Biochemist: Which surface does this nanobody cover on its target, a translation elongation factor-like protein from an Omnitrophica bacterium?

The target: MIFGLFRKRRTTEELGESIGEITHFFPHVKAAVIKIKKGDVAVGDTLYIKGHTTDFEQKVKSMQANHAPIEKASKGQEIGMKVKSKVRHGDKVYKI

The starting nanobody: QVQLVESGGGLVRTGGSLRLSCAASGSDFFIDLVKWYRQAPGLQREWIATIDFLDSTTYASSVEGRFTGSRENEETVYLYLNNLEPEDTAVYYCEVYIAELRRSYWGQGTQVTVSS

This is the structural model for those sequences.
Amino acid sequence: MIFGLFRKRRTTEELGESIGEITHFFPHVKAAVIKIKKGDVAVGDTLYIKGHTTDFEQKVKSMQANHAPIEKASKGQEIGMKVKSKVRHGDKVYKI
Amino acid sequence: QVQLVESGGGLVRTGGSLRLSCAASGSDFFIDLVKWYRQAPGLQREWIATIDFLDSTTYASSVEGRFTGSRENEETVYLYLNNLEPEDTAVYYCEVYIAELRRSYWGQGTQVTVSS
């Protein structure tokens, strides 16, 4: 496809204050680590991930901490989560 | 339906090595954990390793330093068995856990036999 379809995208102004950021991406398993800096995240929430090359949203279907699945996470935690597209260190994460 | 195939077992001499594999296919769901267990004749099934979905592995003390787990990709996991000893003789099983379903799936097992 030479030209992609325009997708609705959210600006940083529309997204407000981020709840955290991407600290690592594992391409062979399509999963990322998120450091939570504000608020909380639960299974079932929708997250928006935005950075220089990153702009998408996805539902939290599962996440892990300390090598095991968890249902909720809060400020100060690092969590693993499967991501549908590549993300980069420093990409911002928003709860929508 | 999740299809789970273990392979790589066999007969090996003391000090030898094997690579076990656990391939889970046909799943539309993310596999959160892959766990390895073994069961020697007459003994209870023993947990030996867990590979999480970030490809990090934790081990039982009985195998730490000798066994190494890793994910090849989202569907295939390896367990490298090094410096094998006769007490490692057992049927080795993998369990895949899908947190979204709160359900585990088990393979049929693969026999590892370590001779003197």
């Amino acid at each position: 496809m030479i030209f992609g379809l325009f997708r609705k995208r959210r600006t940083t102004e529309e997204l407000g204050e981020s709840i955290g950021e991407i600290t690592h991406f594992f391409p062979h398993v399509k999963a990322a680590v998120i450091k939570i800096k504000k608020g909380d995240v639960a299974v079932g929430d929708t997250l928006y991930i935005k950075g220089h090359t990153t702009d998408f949203e996805q539902k939290v279907k599962s996440m892990q901490a300390n090598h095991a699945p968890i249902e909720k996470a809060s400020k100060g935690q690092e969590i693993g989560m499967k991501v549908k597209s590549k993300v980069r260190h420093g990409d911002k994460v928003y709860k929508i | 339906q999740v299809q789970l195939v273990e392979s790589g077992g066999g007969l090996v001499r003391t000090g030898g090595s094997l690579r076990l594999s656990c391939a889970a296919s046909g799943s539309d769901f993310f596999i959160d954990l892959v766990k390895w267990y073994r069961q020697a004749p007459g003994l209870q099934r023993e947990w030996i390793a867990t590979i999480d979905f970030l490809d990090s592995t934790t081990y039982a003390s009985s195998v730490e330093g000798r066994f190494t787990g890793s994910r090849e990709n989202e569907e295939t996991v390896y367990l490298y068995l090094n410096n094998l000893e006769p007490e490692d003789t057992a049927v080795y099983y993998c369990e895949v856990y899908i947190a979204e379903l709160r359900r585990s799936y088990w393979g049929q097992g693969t026999q590892v036999t370590v001779s003197s």

Structural biologist: It covers strands carrying target F26, A31, G80, M81 and K82, plus loops bearing H28, K61, S62, Q64, H67, P69 and E71. Numbering is sequential along each chain, not an antibody scheme. All structures and binding effects here are computed, not observed.

Biochemist: The first mutant changes E to L at position 100, in the binder's CDR3, where glutamate rests against target K61. Is it an improvement?

Structural biologist: No, a large predicted step backward, with no reliable binding pose. Leucine probably suits the positive lysine less than an acid does.

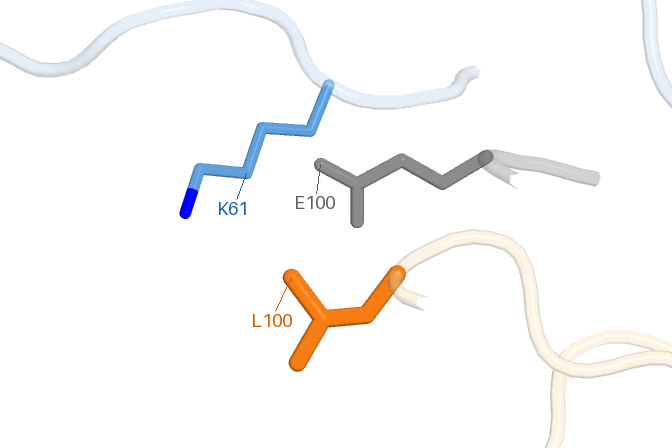
E to L at position 100, overlaid on the earlier pose near K61, with the old side chain gray, the new orange and target residues blue. Only one of the repeated predictions is pictured each time, with dashes for its possible hydrogen bonds; the text counts only contacts that most of the models share.

Biochemist: Binder F30, in CDR1, lies against target K82. Is F to L at position 30 likely to hurt?

Structural biologist: No, it should help, and it becomes the best design so far. Leucine keeps that contact, so a smaller hydrophobic group may suffice, though the contacts don't explain the gain.

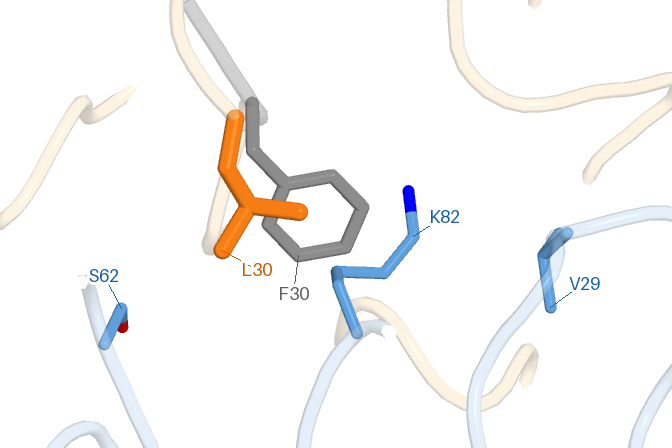
F to L at position 30, with target V29, S62 and K82.

Biochemist: On this new background, what does E to L at position 100 do, again replacing the partner of target K61?

Structural biologist: Predicted binding becomes much weaker than in the best design so far, with no dependable pose. The charge seems to matter on either background.

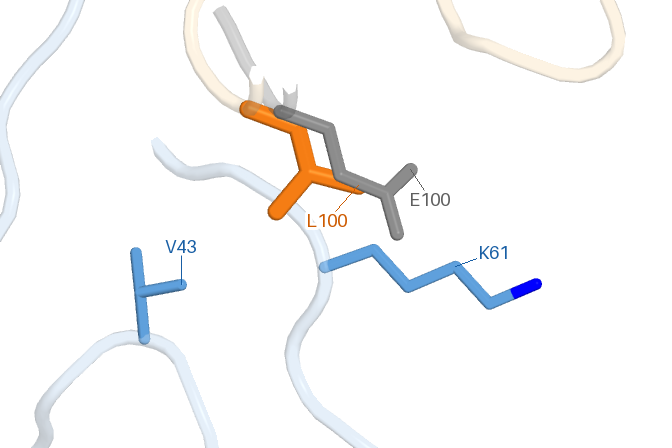
E to L at position 100, with target V43 and K61.

Biochemist: Binder D52, in CDR2, hydrogen-bonds to target Q64 and H67. Does D to F at position 52 leave binding intact?

Structural biologist: No, predicted binding is badly impaired and the pose uncertain. Phenylalanine adds bulk and presumably cannot replace those bonds.

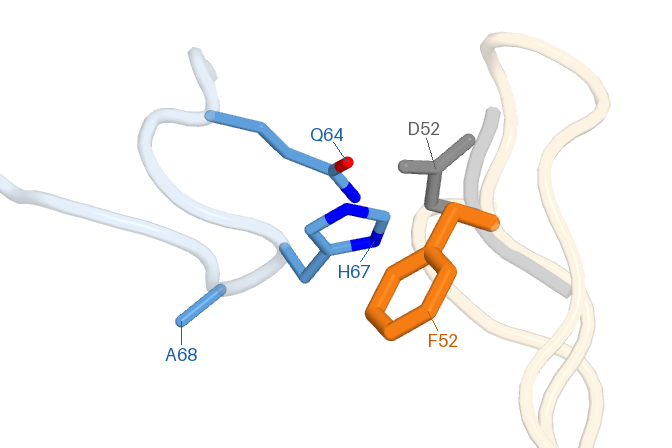
D to F at position 52, with target Q64, H67 and A68.

Biochemist: Binder L54, in CDR2, nestles against target F26, A31, Q64 and G80. Summarise the effect of L to D at position 54.

Structural biologist: Greatly reduced predicted binding, without a convincing pose. Burying a charge in this largely nonpolar patch is probably costly.

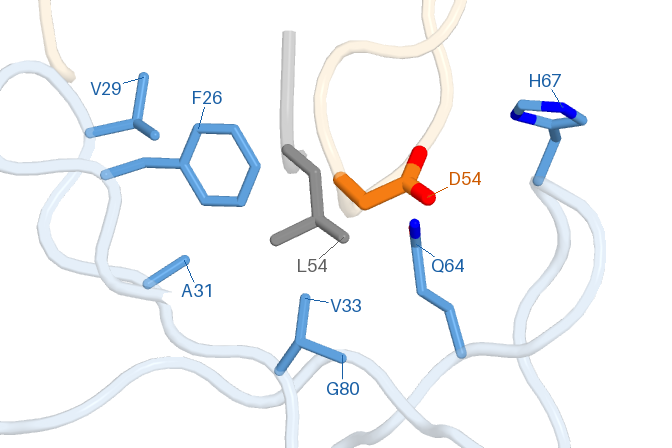
L to D at position 54, overlaid on the earlier pose near target F26, A31, Q64 and G80.

Biochemist: Binder D55, also in CDR2, hydrogen-bonds to target H28. With D to G at position 55, should we expect improvement?

Structural biologist: No, expect a steep decline. Glycine makes no lasting contact, and although binder D32 gains a backbone bond to target Q64, binder D52 loses its bond there and F53 and L54 lose some packing. The aspartate may steady the whole loop.

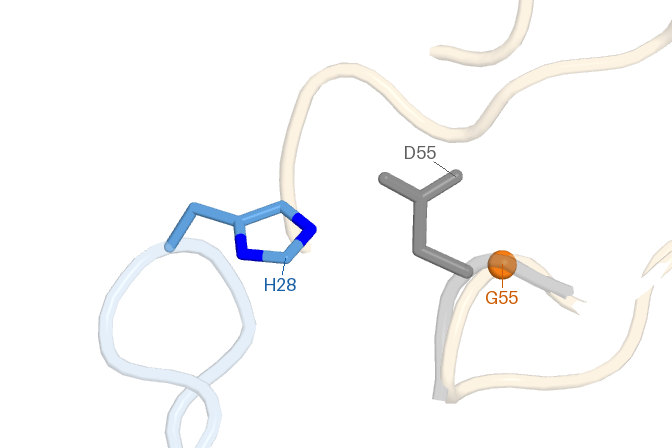
D to G at position 55, with target H28.

Biochemist: Is D to N at position 55, replacing the same partner of target H28, an improvement?

Structural biologist: No, it is predicted to be far worse, with no trustworthy pose. Asparagine is nearly the same shape, which suggests the histidine favors the negative charge.

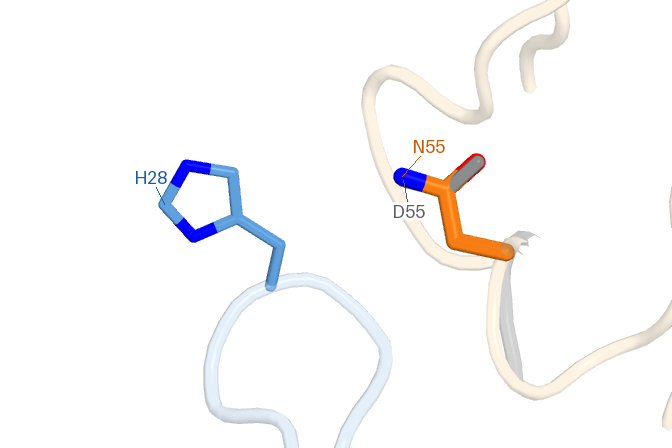
D to N at position 55, with target H28.

Biochemist: Binder D32, in CDR1, hydrogen-bonds to target S62 and touches P69. Is D to G at position 32 likely to hurt?

Structural biologist: Yes, probably severely, and no clear pose emerges. Glycine has no side chain to reach the serine and may loosen the loop.

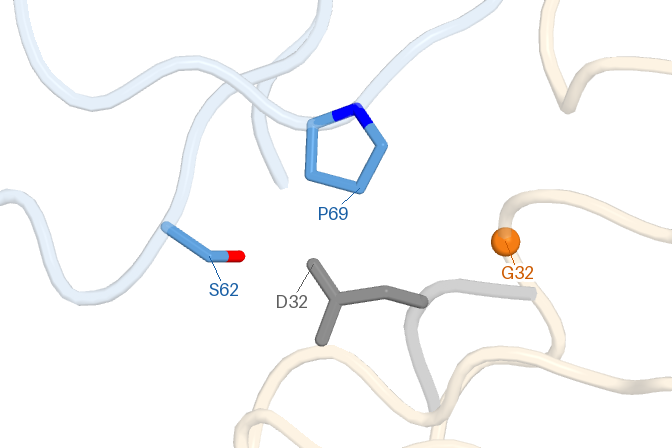
D to G at position 32, with target S62 and P69.

Biochemist: Binder F53, in CDR2, contacts target A31, M63, Q64, G80, M81 and K82. What follows from F to L at position 53?

Structural biologist: Predicted binding becomes stronger, making this the best design so far, with L30 retained. Leucine packs against target M81 and its backbone hydrogen-bonds to Q64. Binder L54 loses target A31, and binder S56 and T58 lose their hold on target H67. Despite the lost contacts, the smaller residue may seat the backbone better.

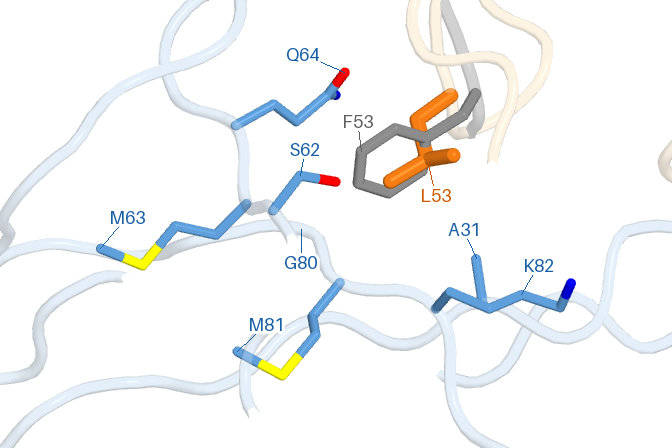
F to L at position 53, with target Q64, M81 and their neighbors.

Biochemist: Does L to K at position 53 leave binding intact, given that leucine's contacts with target Q64 and M81?

Structural biologist: No, predicted binding suffers heavily, and the pose is unresolved. A positive charge likely fits poorly beside target M81 and K82.

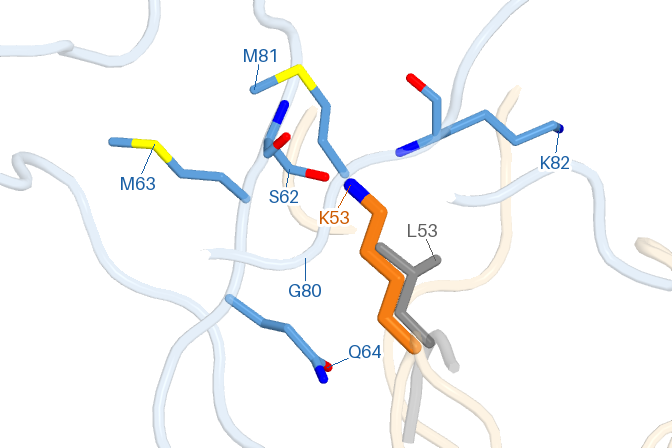
L to K at position 53, overlaid on the earlier pose near target Q64, M81 and K82.

Biochemist: Summarise D to M at position 55, where aspartate still bonds to target H28.

Structural biologist: Sharply reduced predicted binding. Methionine lies against target F26 and V29 instead. Binder L53 and L54 gain packing and D32 trades target P69 for a backbone bond to Q64, but binder D52 lets go of Q64. The new contacts apparently cannot replace the polar ones.

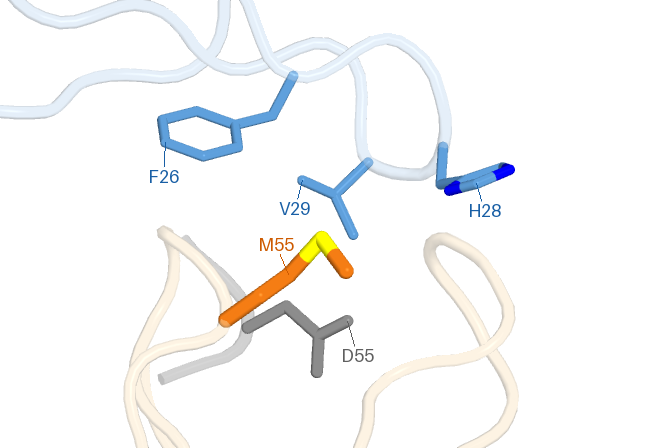
D to M at position 55, with target F26, H28 and V29.

Biochemist: Binder L54 now touches target F26, Q64 and G80. Should we expect improvement from L to F at position 54?

Structural biologist: No, expect a large decline, with no credible pose. Being hydrophobic seems insufficient, perhaps because the ring is too big.

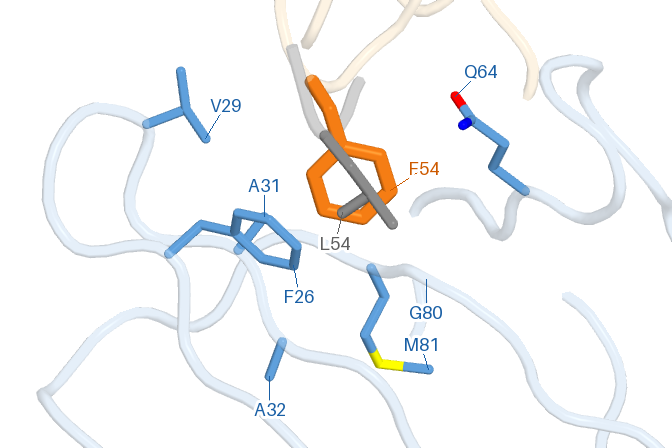
L to F at position 54, with target F26, Q64, G80 and their neighbors.

Biochemist: Is D to T at position 32, beside target S62 and P69, an improvement?

Structural biologist: No, a major predicted setback. Threonine only grazes target S62 and Q64. Binder E74 loses its salt bridge to target K30 and its packing on K82, and binder A99 leaves target P69. The aspartate's bond may help align the wider interface.

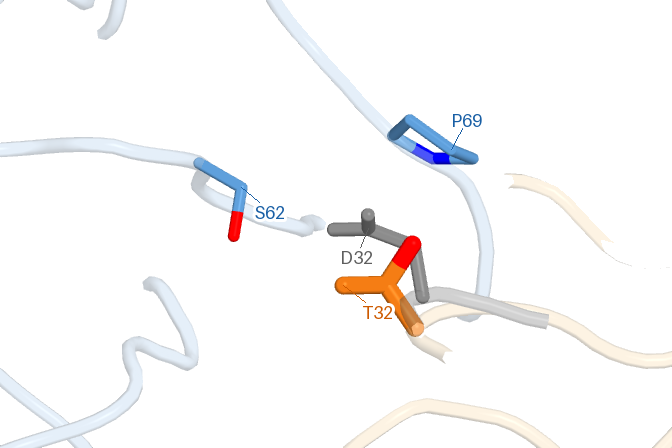
D to T at position 32, with target S62 and P69.

Biochemist: Is L to H at position 54 likely to hurt, where leucine meets target F26, Q64 and G80?

Structural biologist: Yes, probably a great deal, and the pose is doubtful. A polar ring likely matches neither the shape nor the chemistry of this patch.

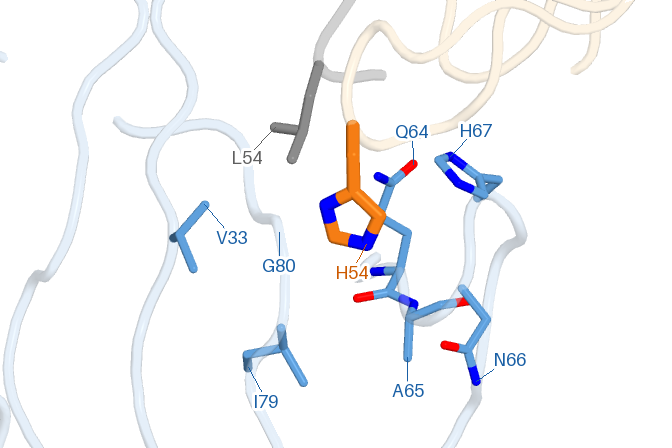
L to H at position 54, overlaid on the earlier pose near target V33, Q64, H67 and G80.

Biochemist: What consequence does D to S at position 52 have, where aspartate bonds to target Q64 and H67?

Structural biologist: Predicted binding becomes far weaker. Serine touches target H67 but makes neither bond, probably being too short. Binder S56 regains target H67 and L53 reaches A31, while binder D55 and E74 lose packing on target H28 and K82, respectively.

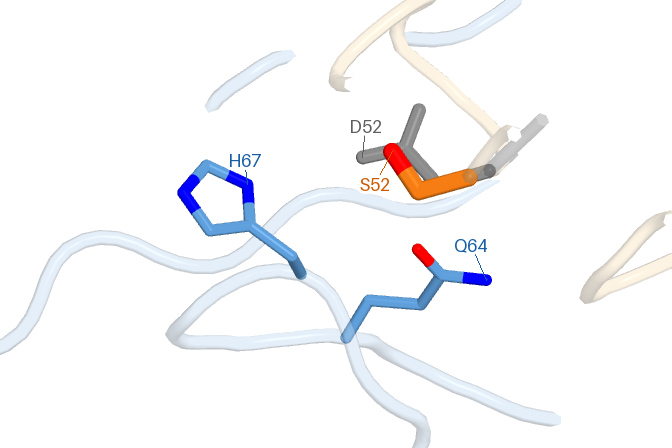
D to S at position 52, with target Q64 and H67.

Biochemist: Binder L33, in CDR1, sits against target P69. Does L to P at position 33 leave binding intact?

Structural biologist: No, it is predicted to impair binding greatly, leaving no settled pose. Proline may distort the backbone as well as remove leucine's packing.

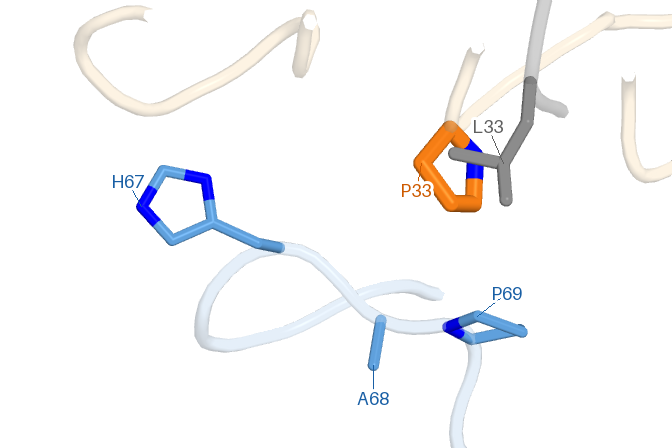
L to P at position 33, with target H67, A68 and P69.

Biochemist: Summarise D to P at position 52, again replacing the partner of target Q64 and H67.

Structural biologist: Much reduced predicted binding, with no reliable pose. Like phenylalanine and serine, proline lacks the carboxylate that seems to bridge those residues.

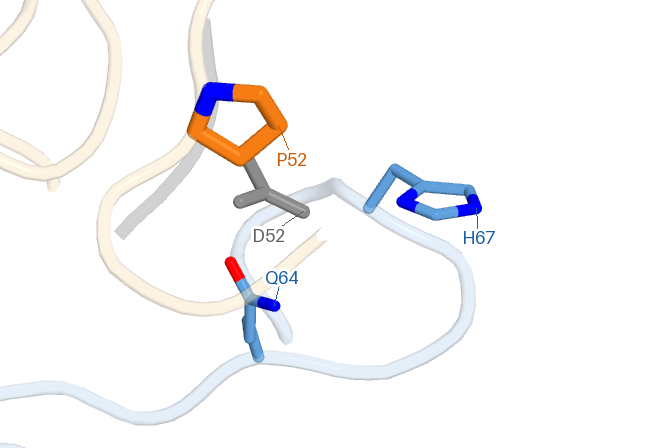
D to P at position 52, overlaid on the earlier pose near target Q64 and H67.

Biochemist: Binder S56, in CDR2, now only brushes target H67. Should we expect improvement from S to Y at position 56?

Structural biologist: No, expect no meaningful change, and serine stays. Tyrosine packs against target H67 and binder L54 recovers target A31, but this position seems peripheral enough to accept bulk without benefit.

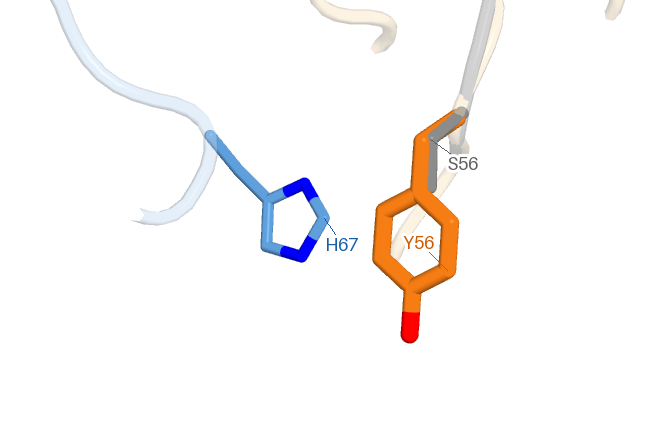
S to Y at position 56, with target H67.

Biochemist: Which design is best overall?

Structural biologist: The one carrying two mutations, F to L at positions 30 and 53. Its modelled interface is confident, and it is predicted to bind far better than the start.

Its sequence: QVQLVESGGGLVRTGGSLRLSCAASGSDFLIDLVKWYRQAPGLQREWIATIDLLDSTTYASSVEGRFTGSRENEETVYLYLNNLEPEDTAVYYCEVYIAELRRSYWGQGTQVTVSS

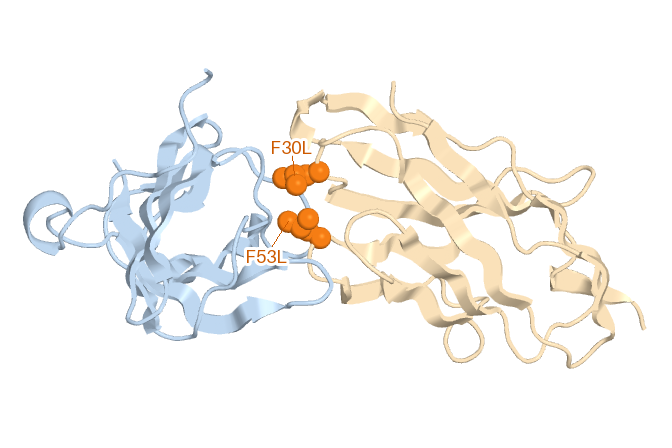
The final complex, with the target pale blue, the binder pale orange and the changed side chains as orange spheres.

Biochemist: What does this target want from a binder?

Structural biologist: The predictions favor aspartates at binder positions 32, 52 and 55, bonding respectively to target S62, to Q64 and H67, and to H28, plus glutamate at 100 beside target K61. They favor leucines at binder 30 against target K82, 33 against P69, 53 against M81, and 54 against F26 and G80. Binder E74 forms salt bridges with target K30 and K82, and binder R102 with target E71, though neither is varied here.

They argue against neutralising the acids at 32, 52, 55 and 100, even conservatively with asparagine at 55. They also disfavor lysine at 53, aspartate or a ring at 54, and proline at 33 or 52. Compact hydrophobic side chains among well-placed acids appear to count for more than added bulk.